# Design review: a nanobody against a Dokdonia carboxypeptidase regulatory-like domain-containing protein

Target sequence: MRILFAIVCCAFLMSCGSDDGGETVEPVVCPTVTLAGFEIRVVNATNGNPLSGVMITAREGNIFEEVLAEVAATPGTYQGVFEREGSYVLVVELDGFQTVVTDAITVGRLNDECETLDTQNLSFSLSEL

Starting nanobody, numbered sequentially along the chain: QVQLVESGGGLVQAGGSLRLSCAASGITDDIDTMGWYRQAPGKERELVAGIFIQGGPNYYADSVKGRFTISRDNAKNTVYLQMNSLKPEDTAVYYCAAEDVQQGRPQYWGQGTQVTVSS

Predicted complex (target, then binder):
């Protein structure tokens, strides 16, 4: 068993000659897309239906505040905090529903060549008051 | 420049099926969703179904849930609307639209395709 793993490791090391030789190597081109820090879905906890008109506020301390935009084609989904790393508390509010306040949620960047923003995909189920 | 071209509309009897296609070209990385809207004579344009380009929950209007399915061909930038169990109330011009969420409204629209459901 360990010999097979060692053979695989040696194959990876011996793969230094399989580094895509013979194919066209182009420079990494980083996309110009802007990514949301948060992509949020909100549903009614009782029936699972998407909730439109929710006010979702992202806050980083006293230095940043943004109300997320609702996605027109998919009501009940929200996006915002584009291309901004940080540690955010989300406040999720809708008249007639219990407010949710999160712990701090980190939006960072992936360890890739383009430092792609690590979008946080979250769901909230809101309970009626 | 984003261009959207709908196809697949037509005349069908109630209870029948149609599949609409929306072929997209020039889609930029900023586009987050695509959706199908419809407008019946004398009515406002309404959202029918929506889909995220890069994964996420699909959306359906209550009037079409269980009958319509939105889908996307990942390889071809094409969005479909499978319409089953069609009713005369589904008669409308169907429009494909694309949205950059930062802009707050769908920014790009196709020309529309007519769907007519006879009783």
């Amino acid at each position: 068993m360990r010999i097979l793993f060692a053979i695989v490791c040696c194959a990876f090391l011996m793969s230094c000659g399989s580094d895509d030789g013979g194919e066209t190597v182009e420079p990494v081109v980083c996309p110009t897309v802007t990514l949301a820090g948060f992509e949020i879905r909100v549903v009614n906890a009782t029936n699972g239906n998407p909730l439109s008109g929710v006010m979702i506020t992202a806050r980083e301390g006293n230095i940043f505040e943004e109300v997320l935009a609702e996605v027109a084609a998919t009501p009940g989904t929200y996006q915002g905090v584009f291309e901004r790393e940080g540690s955010y508390v989300l406040v999720v509010e809708l008249d007639g529903f219990q407010t949710v306040v999160t712990d701090a949620i980190t939006v960072g960047r992936l360890n890739d060549e383009c430092e792609t923003l690590d979008t946080q995909n979250l769901s909230f189920s809101l309970s009626e008051l | 420049q984003v261009q959207l071209v709908e196809s697949g509309g037509g005349l069908v009897q109630a209870g029948g099926s149609l599949r609409l296609s929306c072929a997209a070209s020039g889609i930029t990385d900023d586009i987050d969703t695509m959706g199908w809207y419809r407008q019946a004579p004398g009515k406002e344009r309404e959202l029918v179904a929506g889909i995220f380009i890069q994964g996420g929950p699909n959306y359906y209007a209550d009037s079409v849930k269980g009958r319509f399915t939105i889908s996307r061909d990942n390889a071809k930038n094409t969005v479909y609307l499978q319409m089953n169990s069609l009713k005369p109330e589904d008669t409308a011009v169907y429009y494909c639209a694309a949205e950059d969420v930062q802009q707050g409204r769908p920014q790009y629209w196709g020309q529309g395709t007519q769907v007519t459901v006879s009783s």

All structures and outcomes here are model predictions, and experiments could show something different.

## CDR2 and CDR1

Round 1. With G55F+N58S in place, the target is predicted to be engaged far worse than by the baseline, the starting nanobody. The variant has no reliable pose. Neither Gly55 nor Asn58 in the binder's CDR2 holds a steady contact, so contacts do not explain the loss. The loop may need glycine's flexibility.

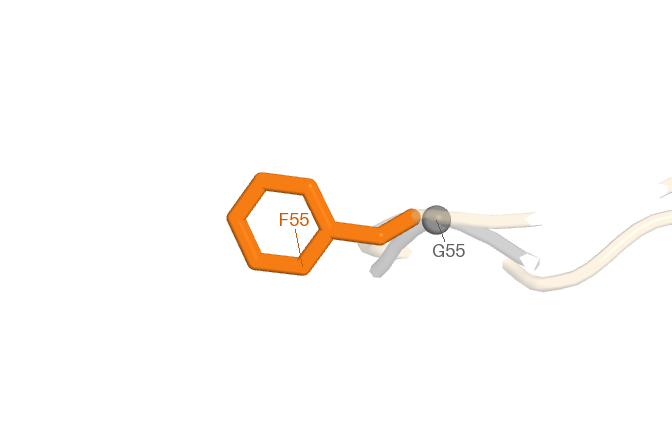
G55F on the baseline pose, with no target residue near enough to draw; close-ups show old side chains in gray, new ones in orange and target residues in blue. In every panel, a dashed line is a polar contact in that particular model; the discussion ignores those that don't recur across predictions.

Round 2. T33R+P57T is predicted to weaken binding sharply, leaving no dependable pose. The binder's Thr33 in CDR1 rests against target Val71, and its Pro57 in CDR2 against target Arg41. A long, charged arginine probably suits the valine contact poorly, though either edit could be responsible.

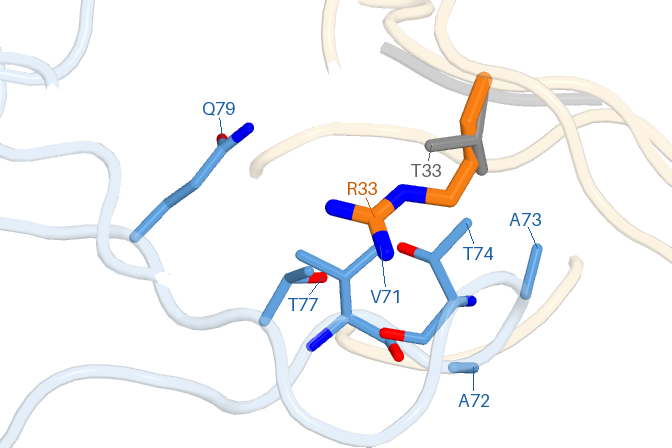
T33R on the baseline pose, with target Val71 to Thr74, Thr77 and Gln79.

Round 3. Flag on D32L+V101F: little or no predicted change in affinity, so the baseline stays. In the binder's CDR1, Asp32 only grazes target Gln79, whereas Leu32 meets target Val71. In CDR3, Val101 lies against target Val71 and Gln79, while Phe101 reaches Val33, Thr34 and Phe82 instead. Binder Thr33 picks up target Ala73, but binder Gln102 loses its hydrogen bond to target Thr34. The gains and losses appear to cancel.

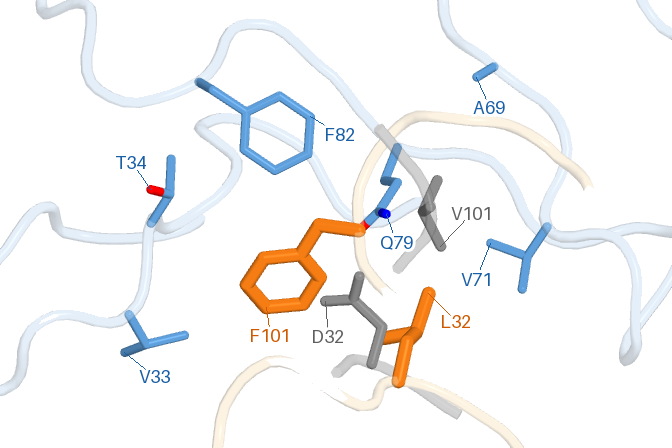
D32L+V101F, with target Val33, Thr34, Ala69, Val71, Gln79 and Phe82.

## The target's Val71 to Pro75 loop and its flanks

Round 4. With M34L+G50R in place, modelled engagement is far worse than the baseline's, and no pose is convincing. Binder Met34 in CDR1 just brushes target Ala73, and binder Gly50 in CDR2 brushes Ala73 and Thr74. Glycine may leave room for this loop that arginine would fill, although the leucine could also contribute.

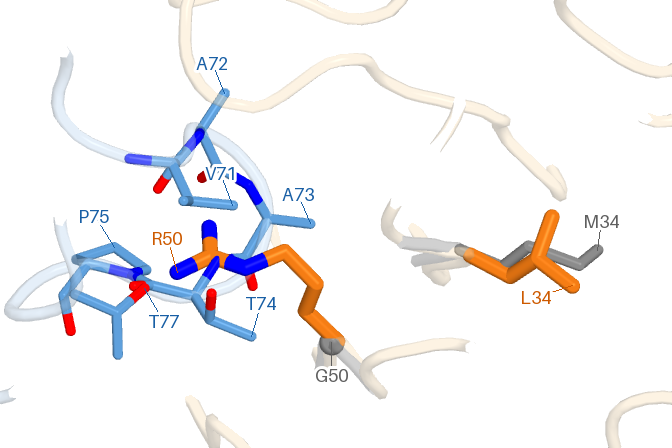
M34L+G50R on the baseline pose, with target Val71 to Pro75 and Thr77.

Round 5. D29S+Y59E is expected to weaken binding greatly, and the model finds no reliable placement. Binder Asp29 in CDR1 touches target Val33, while binder Tyr59 in CDR2 covers target Pro50, Thr74 and Pro75. Aromatic rings stack well on prolines, so putting a charged glutamate there is a plausible cause.

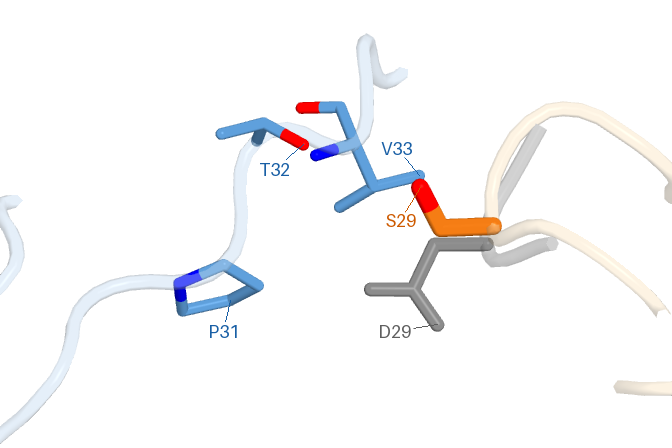
D29S on the baseline pose, with target Pro31, Thr32 and Val33.

Round 6. Flag on G50Y+F52W: a large predicted affinity loss, with no trustworthy pose. Binder Phe52 in CDR2 already sits against target Val71, Thr74 and Thr77, and binder Gly50 lies beside the same loop. Enlarging both probably crowds it. This fits the result with Arg50, though neither round isolates that position.

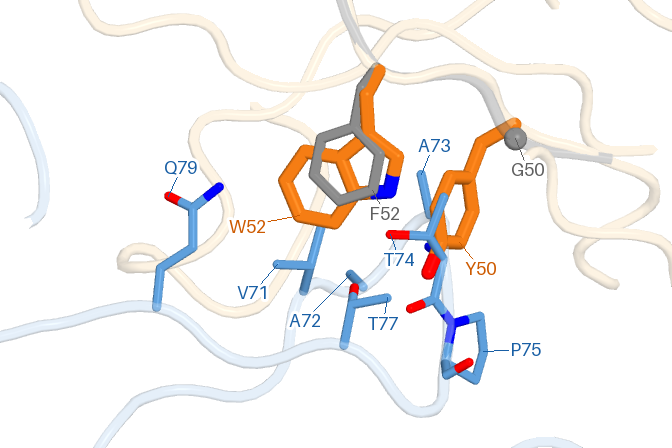
G50Y+F52W on the baseline pose, with target Val71 to Pro75, Thr77 and Gln79.

Round 7. With Y59K+Q102L in place, the target is predicted to be held far less well than by the baseline. No pose is secure. Lysine removes binder Tyr59's ring from the target's prolines, and leucine cannot make the hydrogen bond to target Thr34 that CDR3's Gln102 forms while touching Phe82. Both charges have now accompanied a loss at binder position 59, suggesting that its patch prefers an uncharged partner.

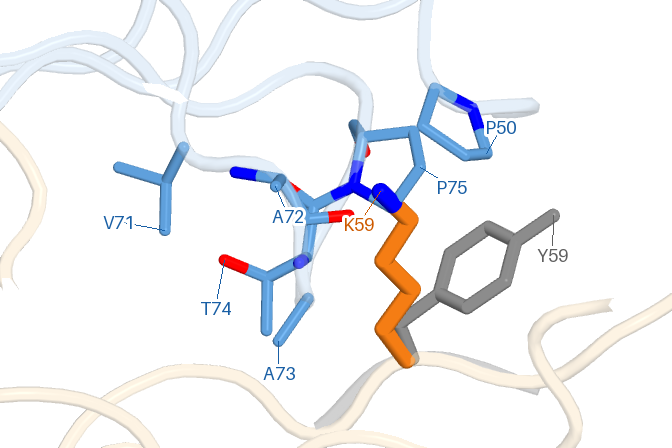
Y59K on the baseline pose, with target Pro50 and Val71 to Pro75.

## CDR3 and the backbone of target Ala72 and Ala73

Round 8. D29Q+E99D is predicted to weaken binding severely, and the pose becomes uncertain. Binder Glu99 in CDR3 lies along target Val71 and Ala72 and hydrogen-bonds to the backbone of Ala72 and Ala73. Aspartate keeps the charge but is a carbon shorter, so it may fall short of that backbone. Changing binder Asp29, beside target Val33, may also matter.

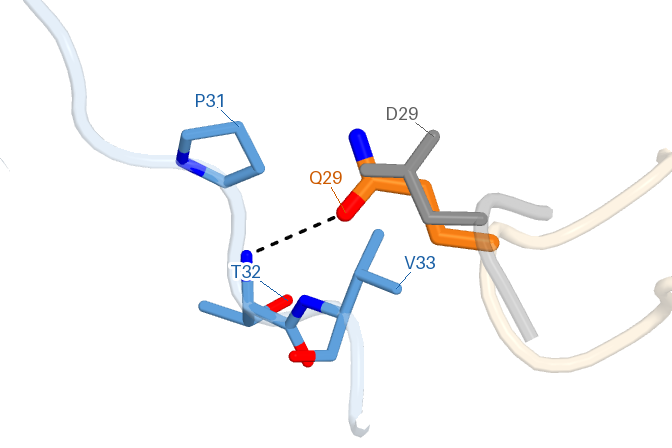
D29Q, with target Pro31, Thr32 and Val33.

Round 9. Flag on E99Y+Q102S: a steep drop in computed affinity, without a credible pose. Tyrosine replaces binder Glu99's backbone-binding carboxylate with a bulky ring. Serine is probably too short to reproduce binder Gln102's contacts with target Thr34 and Phe82.

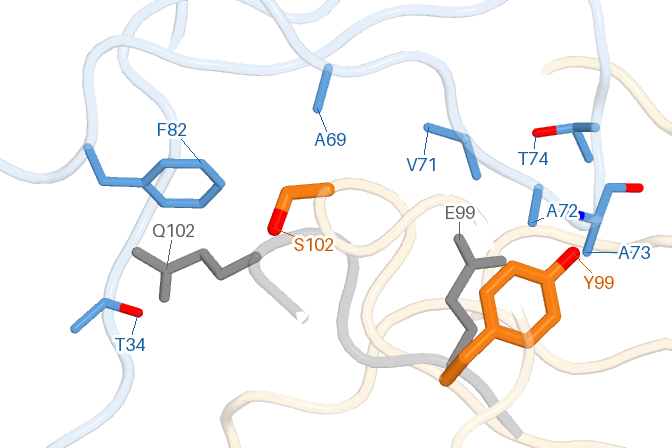
E99Y+Q102S on the baseline pose, with target Thr34, Ala69, Val71 to Thr74 and Phe82.

## CDR2 and the target strand carrying Glu39 and Arg41

Round 10. With I53G+P57D in place, the target is predicted to be engaged far better than by the baseline, and both edits carry forward. Where binder Pro57 only leaned on target Arg41, Asp57 forms a salt bridge with it. Binder position 53 has no steady contact as isoleucine or glycine.

Elsewhere, binder Asp30 gains hydrogen bonds to target Thr34, backbone included, and binder Phe52 adds target Glu39. Binder Val101 gives up its packing against target Val71 and Gln79, and binder Gln102 its bond to target Thr34. The charge pair is the likeliest source of the gain, but Gly53 may help by letting CDR2 resettle.

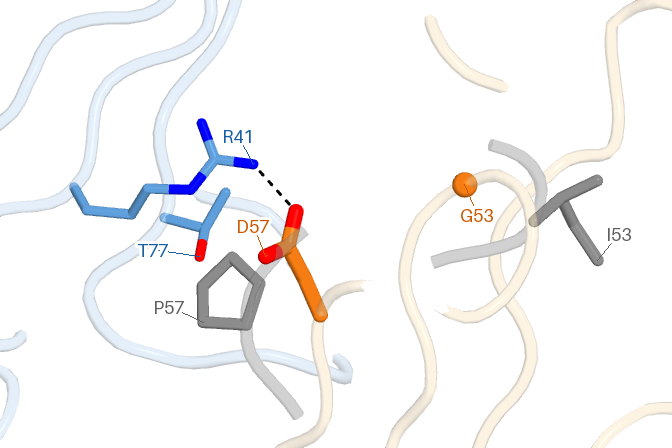
I53G+P57D, with target Arg41 and Thr77.

Round 11. D57A+E99L is predicted to weaken binding drastically relative to the new baseline, and no pose holds up. Alanine cannot form binder Asp57's salt bridge to target Arg41, and leucine cannot form binder Glu99's bonds to the target's Ala72 and Ala73 backbone. The cost cannot be divided between them.

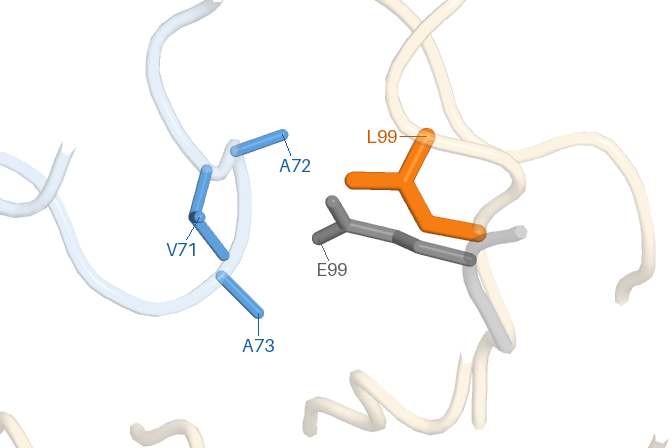
E99L on the baseline pose, with target Val71, Ala72 and Ala73.

Round 12. Flag on F52S+Y59F: a major expected affinity loss, with the placement unresolved. In this baseline, binder Phe52 spans target Glu39, Val71, Thr74, Thr77 and Gln79, which serine is too small to cover. Phe59 keeps the ring that binder Tyr59 sets against target Thr74 and Pro75. F52S therefore looks the likelier cause, though the missing hydroxyl may count too.

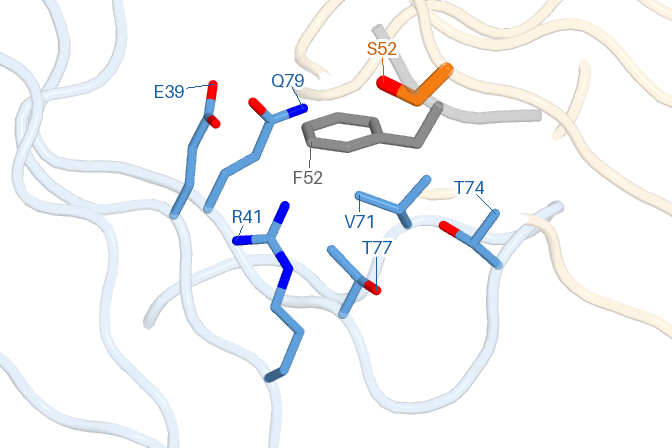
F52S on the baseline pose, with target Glu39, Arg41, Val71, Thr74, Thr77 and Gln79.

## The CDR3 tip near target Gln79 and Phe82

Round 13. With I31T+Q102G in place, modelled engagement is better than the baseline's, and the pair carries forward. Binder Gln102 touches target Phe82, whereas Gly102 hydrogen-bonds through its backbone to target Gln79. Binder Val101 loses its own backbone bond to that residue. Glycine may let the tip adopt a more comfortable shape. Binder position 31 in CDR1 has no steady contact before or after, but an indirect contribution remains possible.

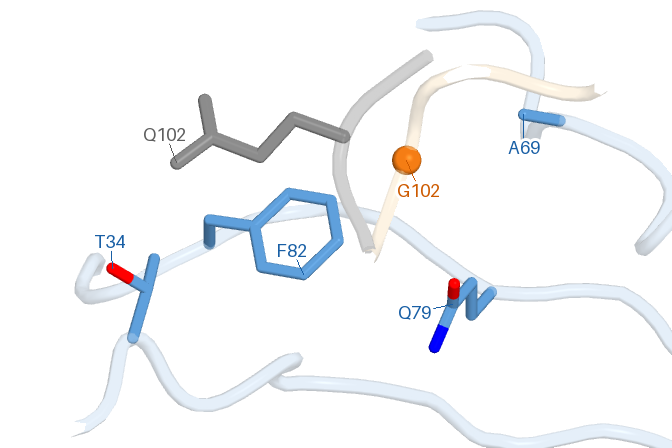
Q102G, with target Thr34, Ala69, Gln79 and Phe82.

Round 14. T33P+V101F is predicted to weaken binding. Binder Pro33 keeps the threonine's contact with target Val71, and binder Phe101 adds target Thr34 to the valine's contact with Phe82. However, binder Asp30 loses its hydrogen bonds to target Thr34, and binder Gly102 its bond to target Gln79. As in round 3, Phe101 arrives at Thr34 and a polar contact there disappears, so the ring may compete for that space. Proline could also distort CDR1.

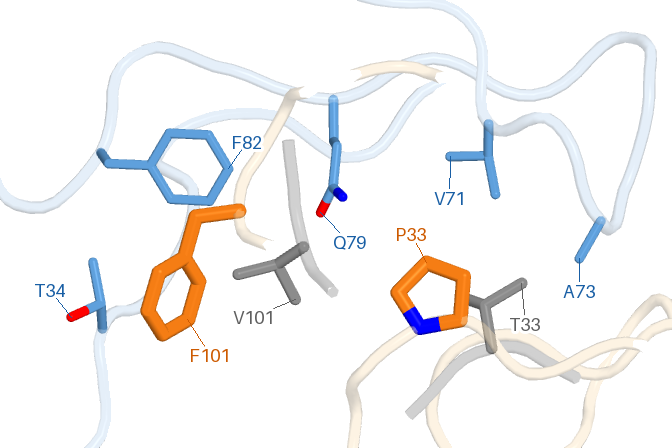
T33P+V101F, with target Thr34, Val71, Ala73, Gln79 and Phe82.

Round 15. Flag on M34V+G102S: a predicted affinity loss. Binder Val34, like the methionine, only skims target Ala73. Binder Ser102 grazes target Ala69 and Phe82 and lacks glycine's bond to Gln79, which passes back to binder Val101. Binder Thr33 also leaves target Val71. This fits a preference for glycine at the tip, though Val34 may be what shifts its neighbor.

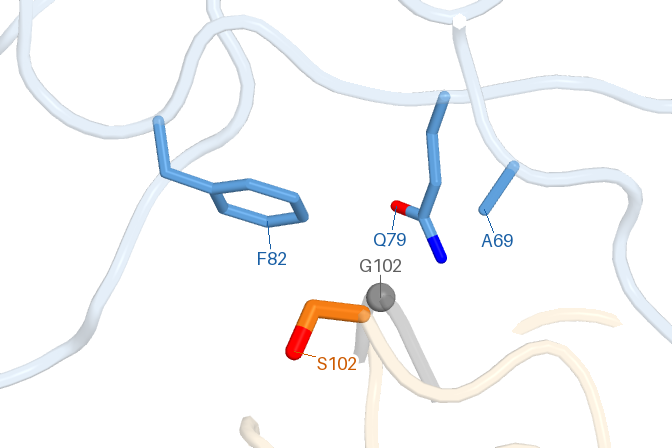
G102S, with target Ala69, Gln79 and Phe82.

Round 16. With E99Y+G102S in place, the target is predicted to be engaged far worse than by the baseline, and in a different pose. Binder Tyr99 lies against target Val89 and Asp103, away from the Val71 to Ala73 stretch that Glu99 holds. Binder Ser102 has no steady contact, so the bond to target Gln79 is gone too. Serine accompanies a milder loss in round 15, which points toward the tyrosine as the main cause.

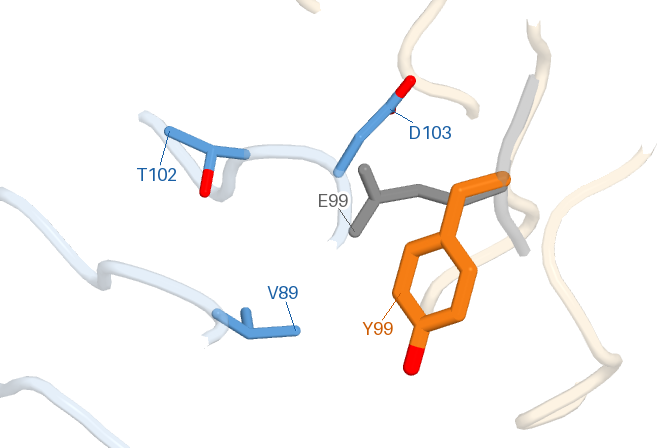
E99Y with the old binder laid onto the new pose, showing target Val89, Thr102 and Asp103.

## The resulting design and what the target wants

The best design is that of round 13, carrying I31T+I53G+P57D+Q102G. It is predicted to bind far better than the starting nanobody, with a confidently modelled interface.

Final sequence: QVQLVESGGGLVQAGGSLRLSCAASGITDDTDTMGWYRQAPGKERELVAGIFGQGGDNYYADSVKGRFTISRDNAKNTVYLQMNSLKPEDTAVYYCAAEDVGQGRPQYWGQGTQVTVSS

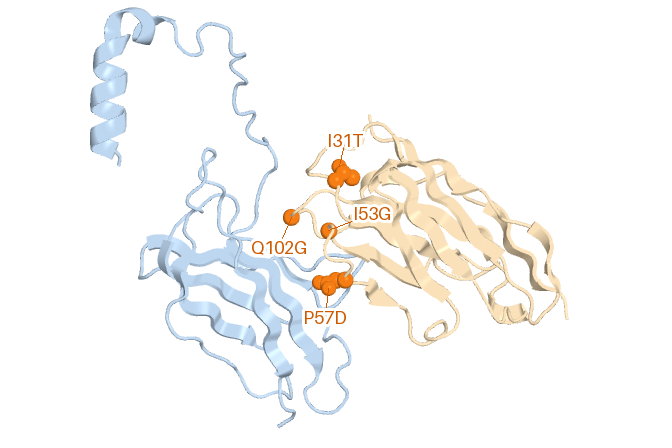
The whole final complex, with the target in pale blue, the binder in pale orange and the side chains that differ from the start as orange spheres.

The predictions favor a binder that fits closely around the target's Val71 to Pro75 loop. Binder Glu99 bonds to the loop's backbone, and every variant replacing it fares far worse. Binder Phe52 covers target Val71, Thr74 and Thr77, and binder Tyr59 covers Pro50, Thr74 and Pro75, so both positions appear to need aromatic rings. The binder's Thr33, Pro106 and framework Leu47 complete the packing around the loop.

At the edges, the predictions favor an aspartate at binder position 57 for target Arg41, and a glycine at 102 whose backbone reaches target Gln79. Binder Asp30 supplies hydrogen bonds to target Thr34, binder Asp29 touches target Val33, and a compact Val101 suffices for target Phe82.

They argue against bulk at binder position 50, arginine or proline at 33, resizing Phe52, charge at 59 and replacing Gly55. Phenylalanine at 101 brings no predicted gain. Because all edits come in pairs, each of these single-position preferences remains an inference.